Target, a DNA-binding PadR family transcriptional regulator from Actinomycetes: MEKLGRVGKATLDVLDALANAEEDQHGFALAKQVGRPTGSIYPALSRLEEAGWLESYWAEPAPEGRPRRRLYHLTEEGRQAAHELLSEKRSIAARKSVGKRSVPAFPGLVES

Starting design, an 83-residue minibinder: STLREPVAPNFIYDQVMKFNEDYGINAKIIERYAKRFLEHIMPKKFDLLVKATKDGDDDLAEKYYTELQEGFTPYLLAVLAAQ

Backbone model:
Amino acid sequence: MEKLGRVGKATLDVLDALANAEEDQHGFALAKQVGRPTGSIYPALSRLEEAGWLESYWAEPAPEGRPRRRLYHLTEEGRQAAHELLSEKRSIAARKSVGKRSVPAFPGLVES
Amino acid sequence: STLREPVAPNFIYDQVMKFNEDYGINAKIIERYAKRFLEHIMPKKFDLLVKATKDGDDDLAEKYYTELQEGFTPYLLAVLAAQ
């Protein structure tokens, strides 16, 4: 399993969803769960799979020639690494927000 | 193959689900033309997607992915209309 260098928000959201999943997930379900389009999700899944953090396979086809689903799950090592990475990123974010007084809480700024 | 794994299967599957679900187009037909699309119609854009994906540039990868999806739709409709 390879370490990840740069890690974007979409990749973190995918890792969080897979780490909490009770069963193997298809990309459409993951996209709905994290609230991102599939174009945000599938590149992250591809990268994680190439790095050995997750595995994928084709599920058995449904009757009458319906499309097979592509299912994803974290490997044992990927689950451990995801937990550590997510904990680290949350800790870093918490320290940064303590150092700043104003992060806008509302879409419209009261003052600039 | 000229297609990069696992990026190509994930893109192809996404198109299969979308067009089968939204339009009832046969999944094997969508798969065939999606493979041809990545390999022959927009291979340079596909290479950019693969690189952005490997680099962990999630925003850029999403941009290229979306551009491929936007190019695939009219391609698929055009080839089906010519059948």

The site centred on the target's helical stretch from T38 to E50. The binder's first helix ran past target Y42 toward the loop holding P67, while its fourth helix covered G39 and P43 and reached A10 and T11. All structures and binding outcomes here were predicted by computer, and none was measured. Each round made replacements in the binder, starting from the best design so far, the incumbent.

## Round 1

Relative to the incumbent, D14N+K54D made a far poorer predicted binder. In the first helix, N14 kept the aspartate's hydrogen bond to target T38 but gave up its charge. In the third, D54 put a negative charge near target E50, which the lysine had only grazed. Repulsion was plausible, but the replacements could not be separated.

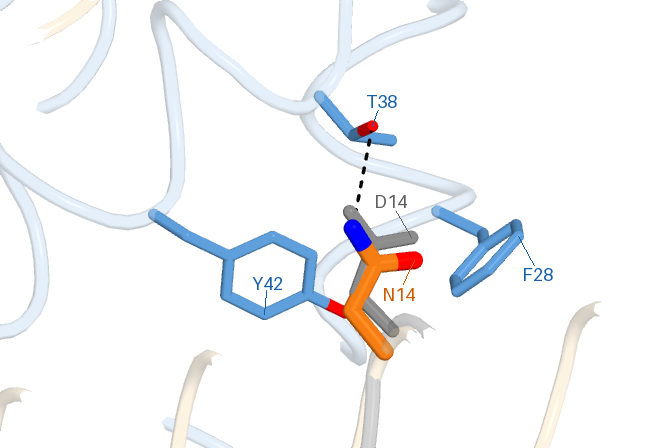
D14N beside target F28, T38 and Y42, with the old side chain gray, the new one orange and target residues blue. The close-ups each come from a single predicted structure, whose polar contacts are dashed; some don't hold up in repeat predictions, and the text doesn't count them.

## Round 2

D58E left predicted binding about as strong. In the fourth helix, D58 hydrogen-bonded to target T11 and the backbone of A10 and T11. The longer glutamate kept these bonds and reached the backbone of G8 and K9. Either carboxylate apparently suited this spot.

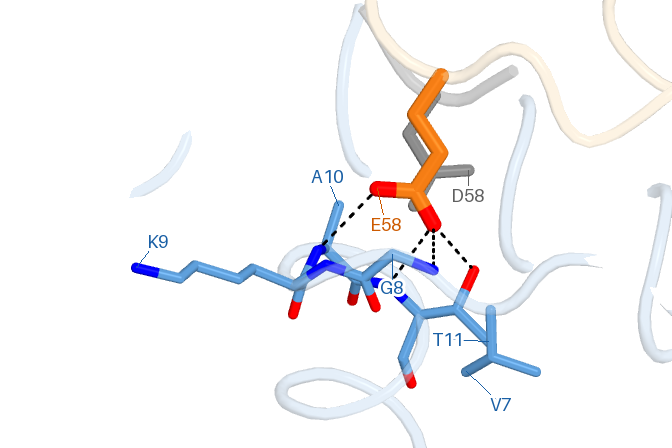
D58E with target V7, G8, K9, A10 and T11.

## Round 3

The predicted effect of M17F+G56F was unfavorable. In the first helix, F17 extended the methionine's contact with target P67 to H26, R68 and R69. F56, replacing a loop glycine, lay against target L4 and R47, while binder Y13 lost touch with R69 and R70. Losing the glycine may have strained the loop, though neither replacement was isolated.

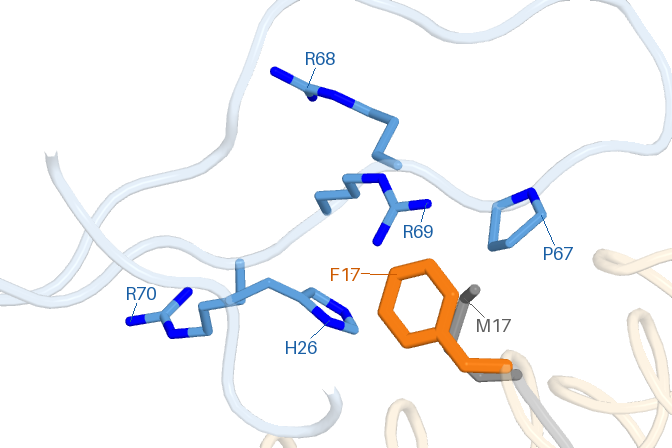
M17F with target H26, P67, R68, R69 and R70.

## Round 4

D14F resulted in weaker predicted binding. The ring rested against target F28, T38 and Y42 but could not make the aspartate's hydrogen bond to T38. Binder K18 also lost its contacts with F28 and T38. Nonpolar contact seemed a poor exchange for the carboxylate.

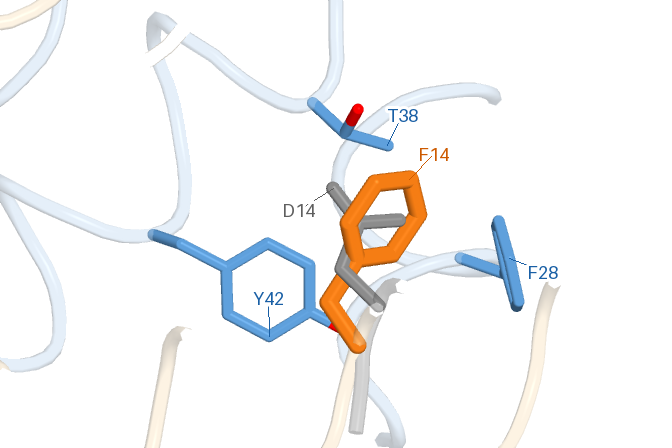
D14F with target F28, T38 and Y42.

## Round 5

Modelled binding strength for F19L+Y65F seemed level with the incumbent's. Neither side chain at binder position 19 touched the target consistently. In the fourth helix, F65 covered target G39, Y42 and P43 as the tyrosine had, suggesting that the hydroxyl was dispensable.

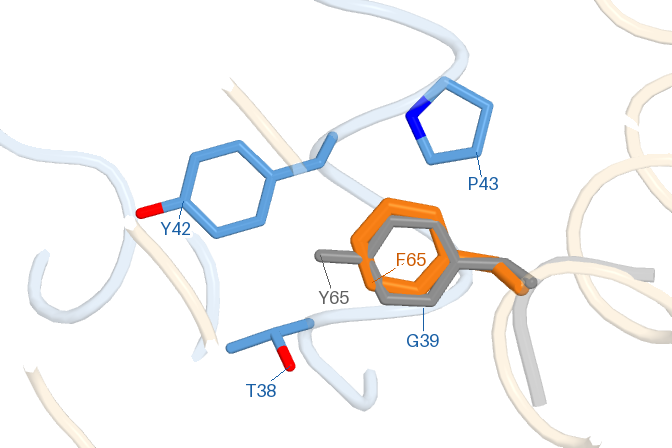
Y65F with target T38, G39, Y42 and P43.

## Round 6

Y65V made a much poorer binder than the incumbent in the prediction. Valine still touched target G39 and P43 but fell short of Y42. Glycine leaves the face of a helix exposed, and a broad ring probably covered this patch better than a short, branched side chain.

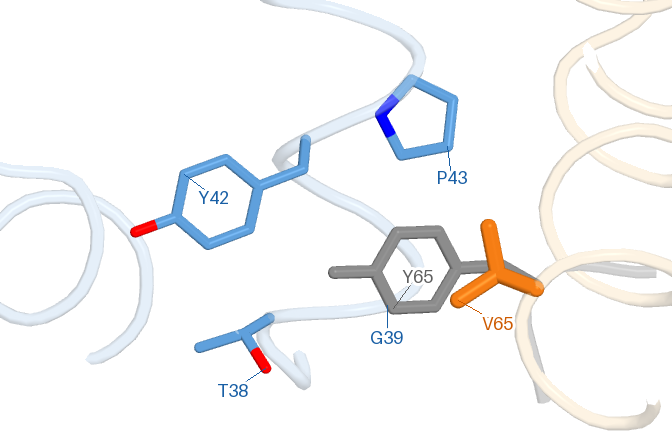
Y65V with target T38, G39, Y42 and P43.

## Round 7

D14R+K18R left the binder predicted to be weaker. R14 still hydrogen-bonded to target T38 and touched Y42, but with the opposite charge. One helical turn along, R18 lost the lysine's hold on F28 and T38. Either could have been responsible, but keeping a hydrogen bond at position 14 was not enough.

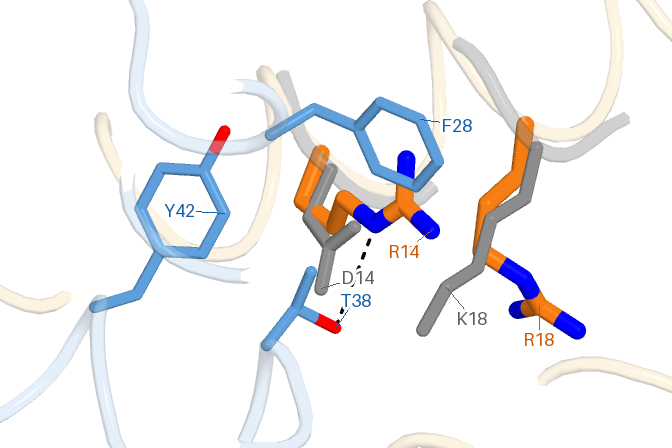
D14R+K18R with target F28, T38 and Y42.

## Round 8

The computed effect of D14M on binding was unfavorable. Methionine touched target F28, T38 and Y42 without the hydrogen bond, and binder K18 again disengaged. Every replacement of D14 had removed its negative charge, which may have mattered against this arginine-rich target, although D14 formed no salt bridge.

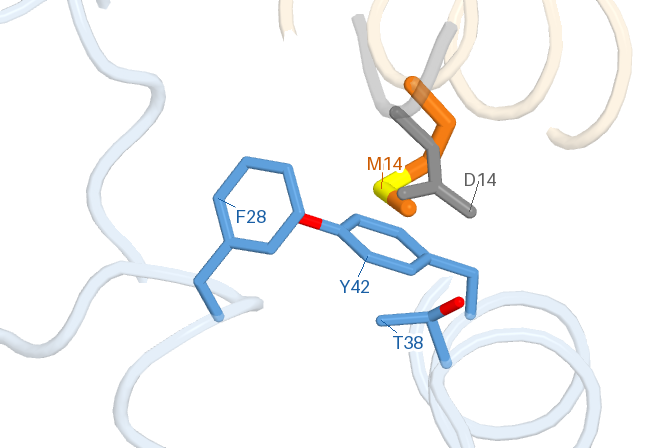
D14M with target F28, T38 and Y42.

## Round 9

With V7S+D57Q, predicted binding was preserved. Binder position 7 only brushed target S46, before and after. In the loop preceding the fourth helix, Q57 gave up the aspartate's salt bridge to target R6. That bridge may have been worth little, or new contacts from binder L49 to P43 and T53 to S46 may have compensated.

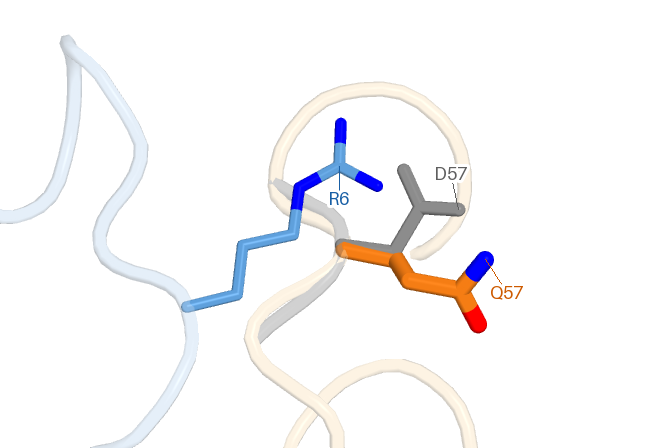
D57Q with target R6.

## Round 10

Predicted binding for Y65F alone seemed on a par with the incumbent's. The ring kept its place over target G39, Y42 and P43. Binder K18 lost its contacts here too, as it had with D58E, so that loss alone could hardly explain the setbacks in other rounds.

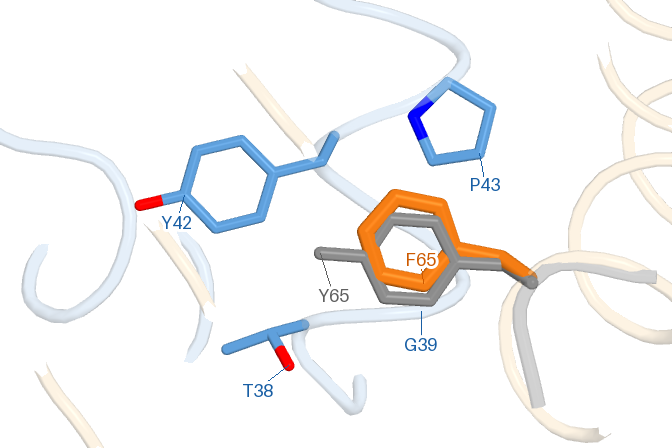
Y65F with target T38, G39, Y42 and P43.

## Round 11

Relative to the incumbent, D58E+Y65F made an equivalent binder in the model. E58 hydrogen-bonded to target T11 and the nearby backbone, and F65 retained the tyrosine's contacts. Each conserved the chemistry of its position, and combining them brought no gain.

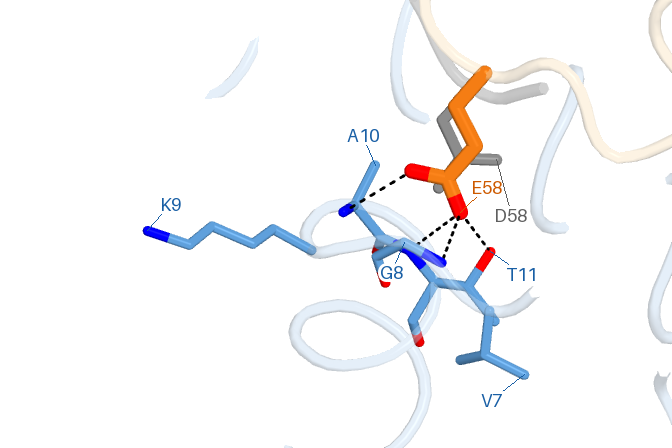
D58E with target V7, G8, K9, A10 and T11.

## Round 12

K54H+Y65V left a far weaker predicted binder. H54, like the lysine, only skimmed target R47 and E50, while V65 again missed Y42. Since Y65V alone had caused a large drop, losing the ring was the likely cause.

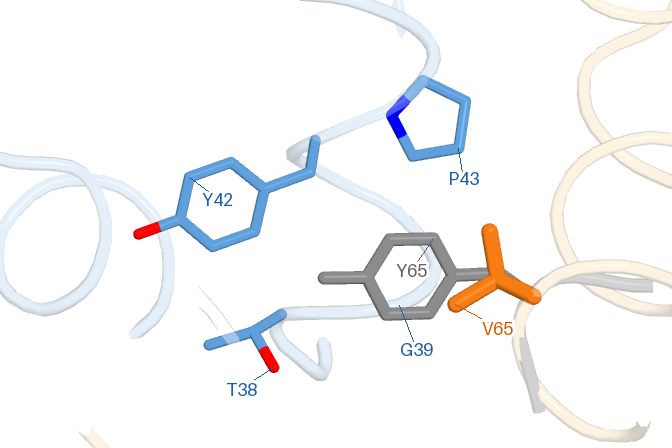
Y65V with target T38, G39, Y42 and P43.

## Round 13

The predicted effect of M17F+Y65W was favorable, and this design became the incumbent. W65 spread a larger ring system over the same target G39, Y42 and P43. F17 kept P67 and added H26, F28 and R69. Binder Y13 and A27 gained hydrogen bonds to the target backbone at R68 and G65, respectively. This round alone could not apportion the credit.

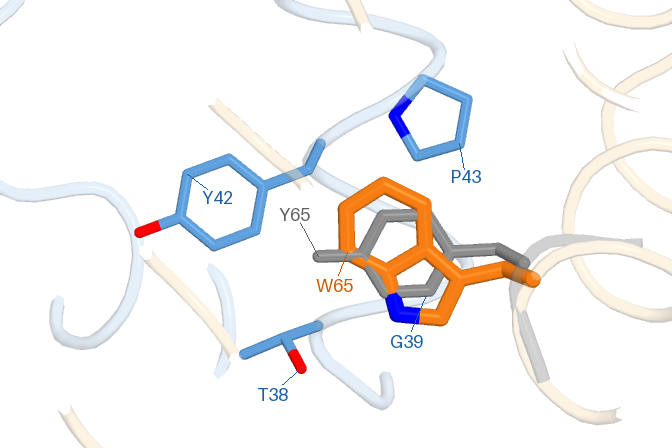
Y65W with target T38, G39, Y42 and P43.

## Round 14

E62Q+W65I resulted in greatly weakened predicted binding. In the fourth helix, Q62 stayed against target G39 and S40 but lost P37. I65 lost target Y42, as did binder Y13. The resemblance to Y65V pointed to the missing ring, though E62Q may have contributed.

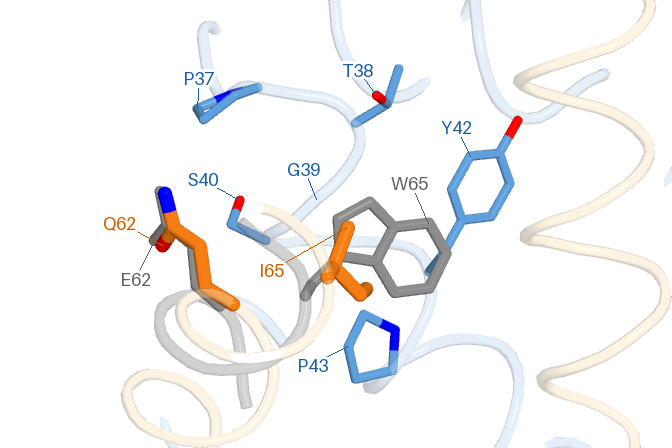
E62Q+W65I with target P37, T38, G39, S40, Y42 and P43.

## Round 15

Computed binding strength for P9E seemed higher than the incumbent's, and the replacement was carried forward. The proline, in the first helix, had made no lasting target contact. Glutamate formed a salt bridge with target R70 on a strand, and binder L3 gained contact with R47. The charge pair was the likeliest explanation, although removing a proline may also have steadied the helix.

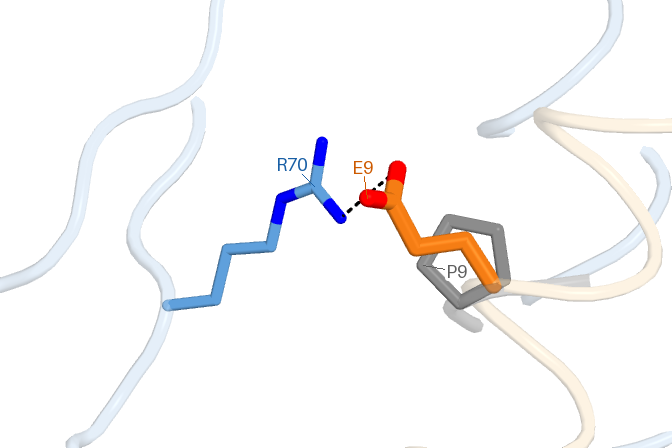
P9E with target R70.

## Round 16

Relative to the incumbent, F17M made an equivalent predicted binder, so F17 stayed. Methionine kept target F28 and P67 but lost H26. This tolerance suggested that W65 had supplied most of the gain in round 13, though the reversal was tested only with E9 present.

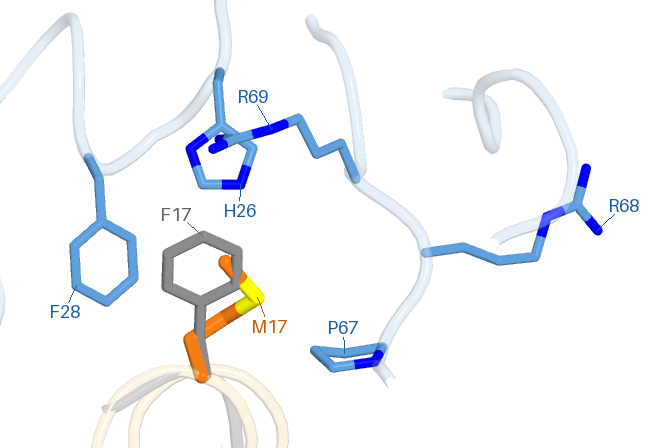
F17M with target H26, F28, P67, R68 and R69.

## What the target wanted

The best design carried P9E+M17F+Y65W, had a confidently modelled interface and was predicted to bind far better than the start.

Final sequence: STLREPVAENFIYDQVFKFNEDYGINAKIIERYAKRFLEHIMPKKFDLLVKATKDGDDDLAEKYWTELQEGFTPYLLAVLAAQ

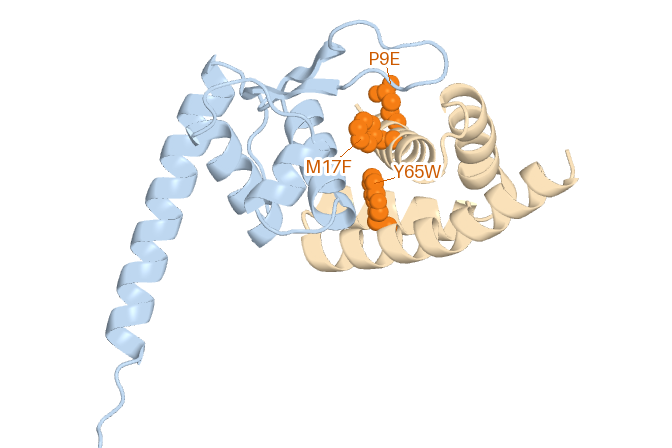
The final complex, with the target pale blue, the binder pale orange and the side chains that differ from the start as orange spheres.

The predictions favored an aromatic ring at binder position 65, spanning target G39, Y42 and P43. Tyrosine and phenylalanine were interchangeable, and tryptophan was probably best. They also favored aspartate at position 14, beside target T38, and glutamate at position 9, opposite R70. Either acid served at position 58, by the backbone of target A10 and T11, and either methionine or phenylalanine at position 17, against P67. Binder N10 and Y13 made close contacts around target Y42, but were never varied.

The changes to avoid, by these predictions, were valine or isoleucine at position 65 and hydrophobic replacements of D14. Asparagine or arginine at 14, an acid at 54 near target E50, and a bulky residue in place of G56 were also suspect, though each was tested only alongside another replacement.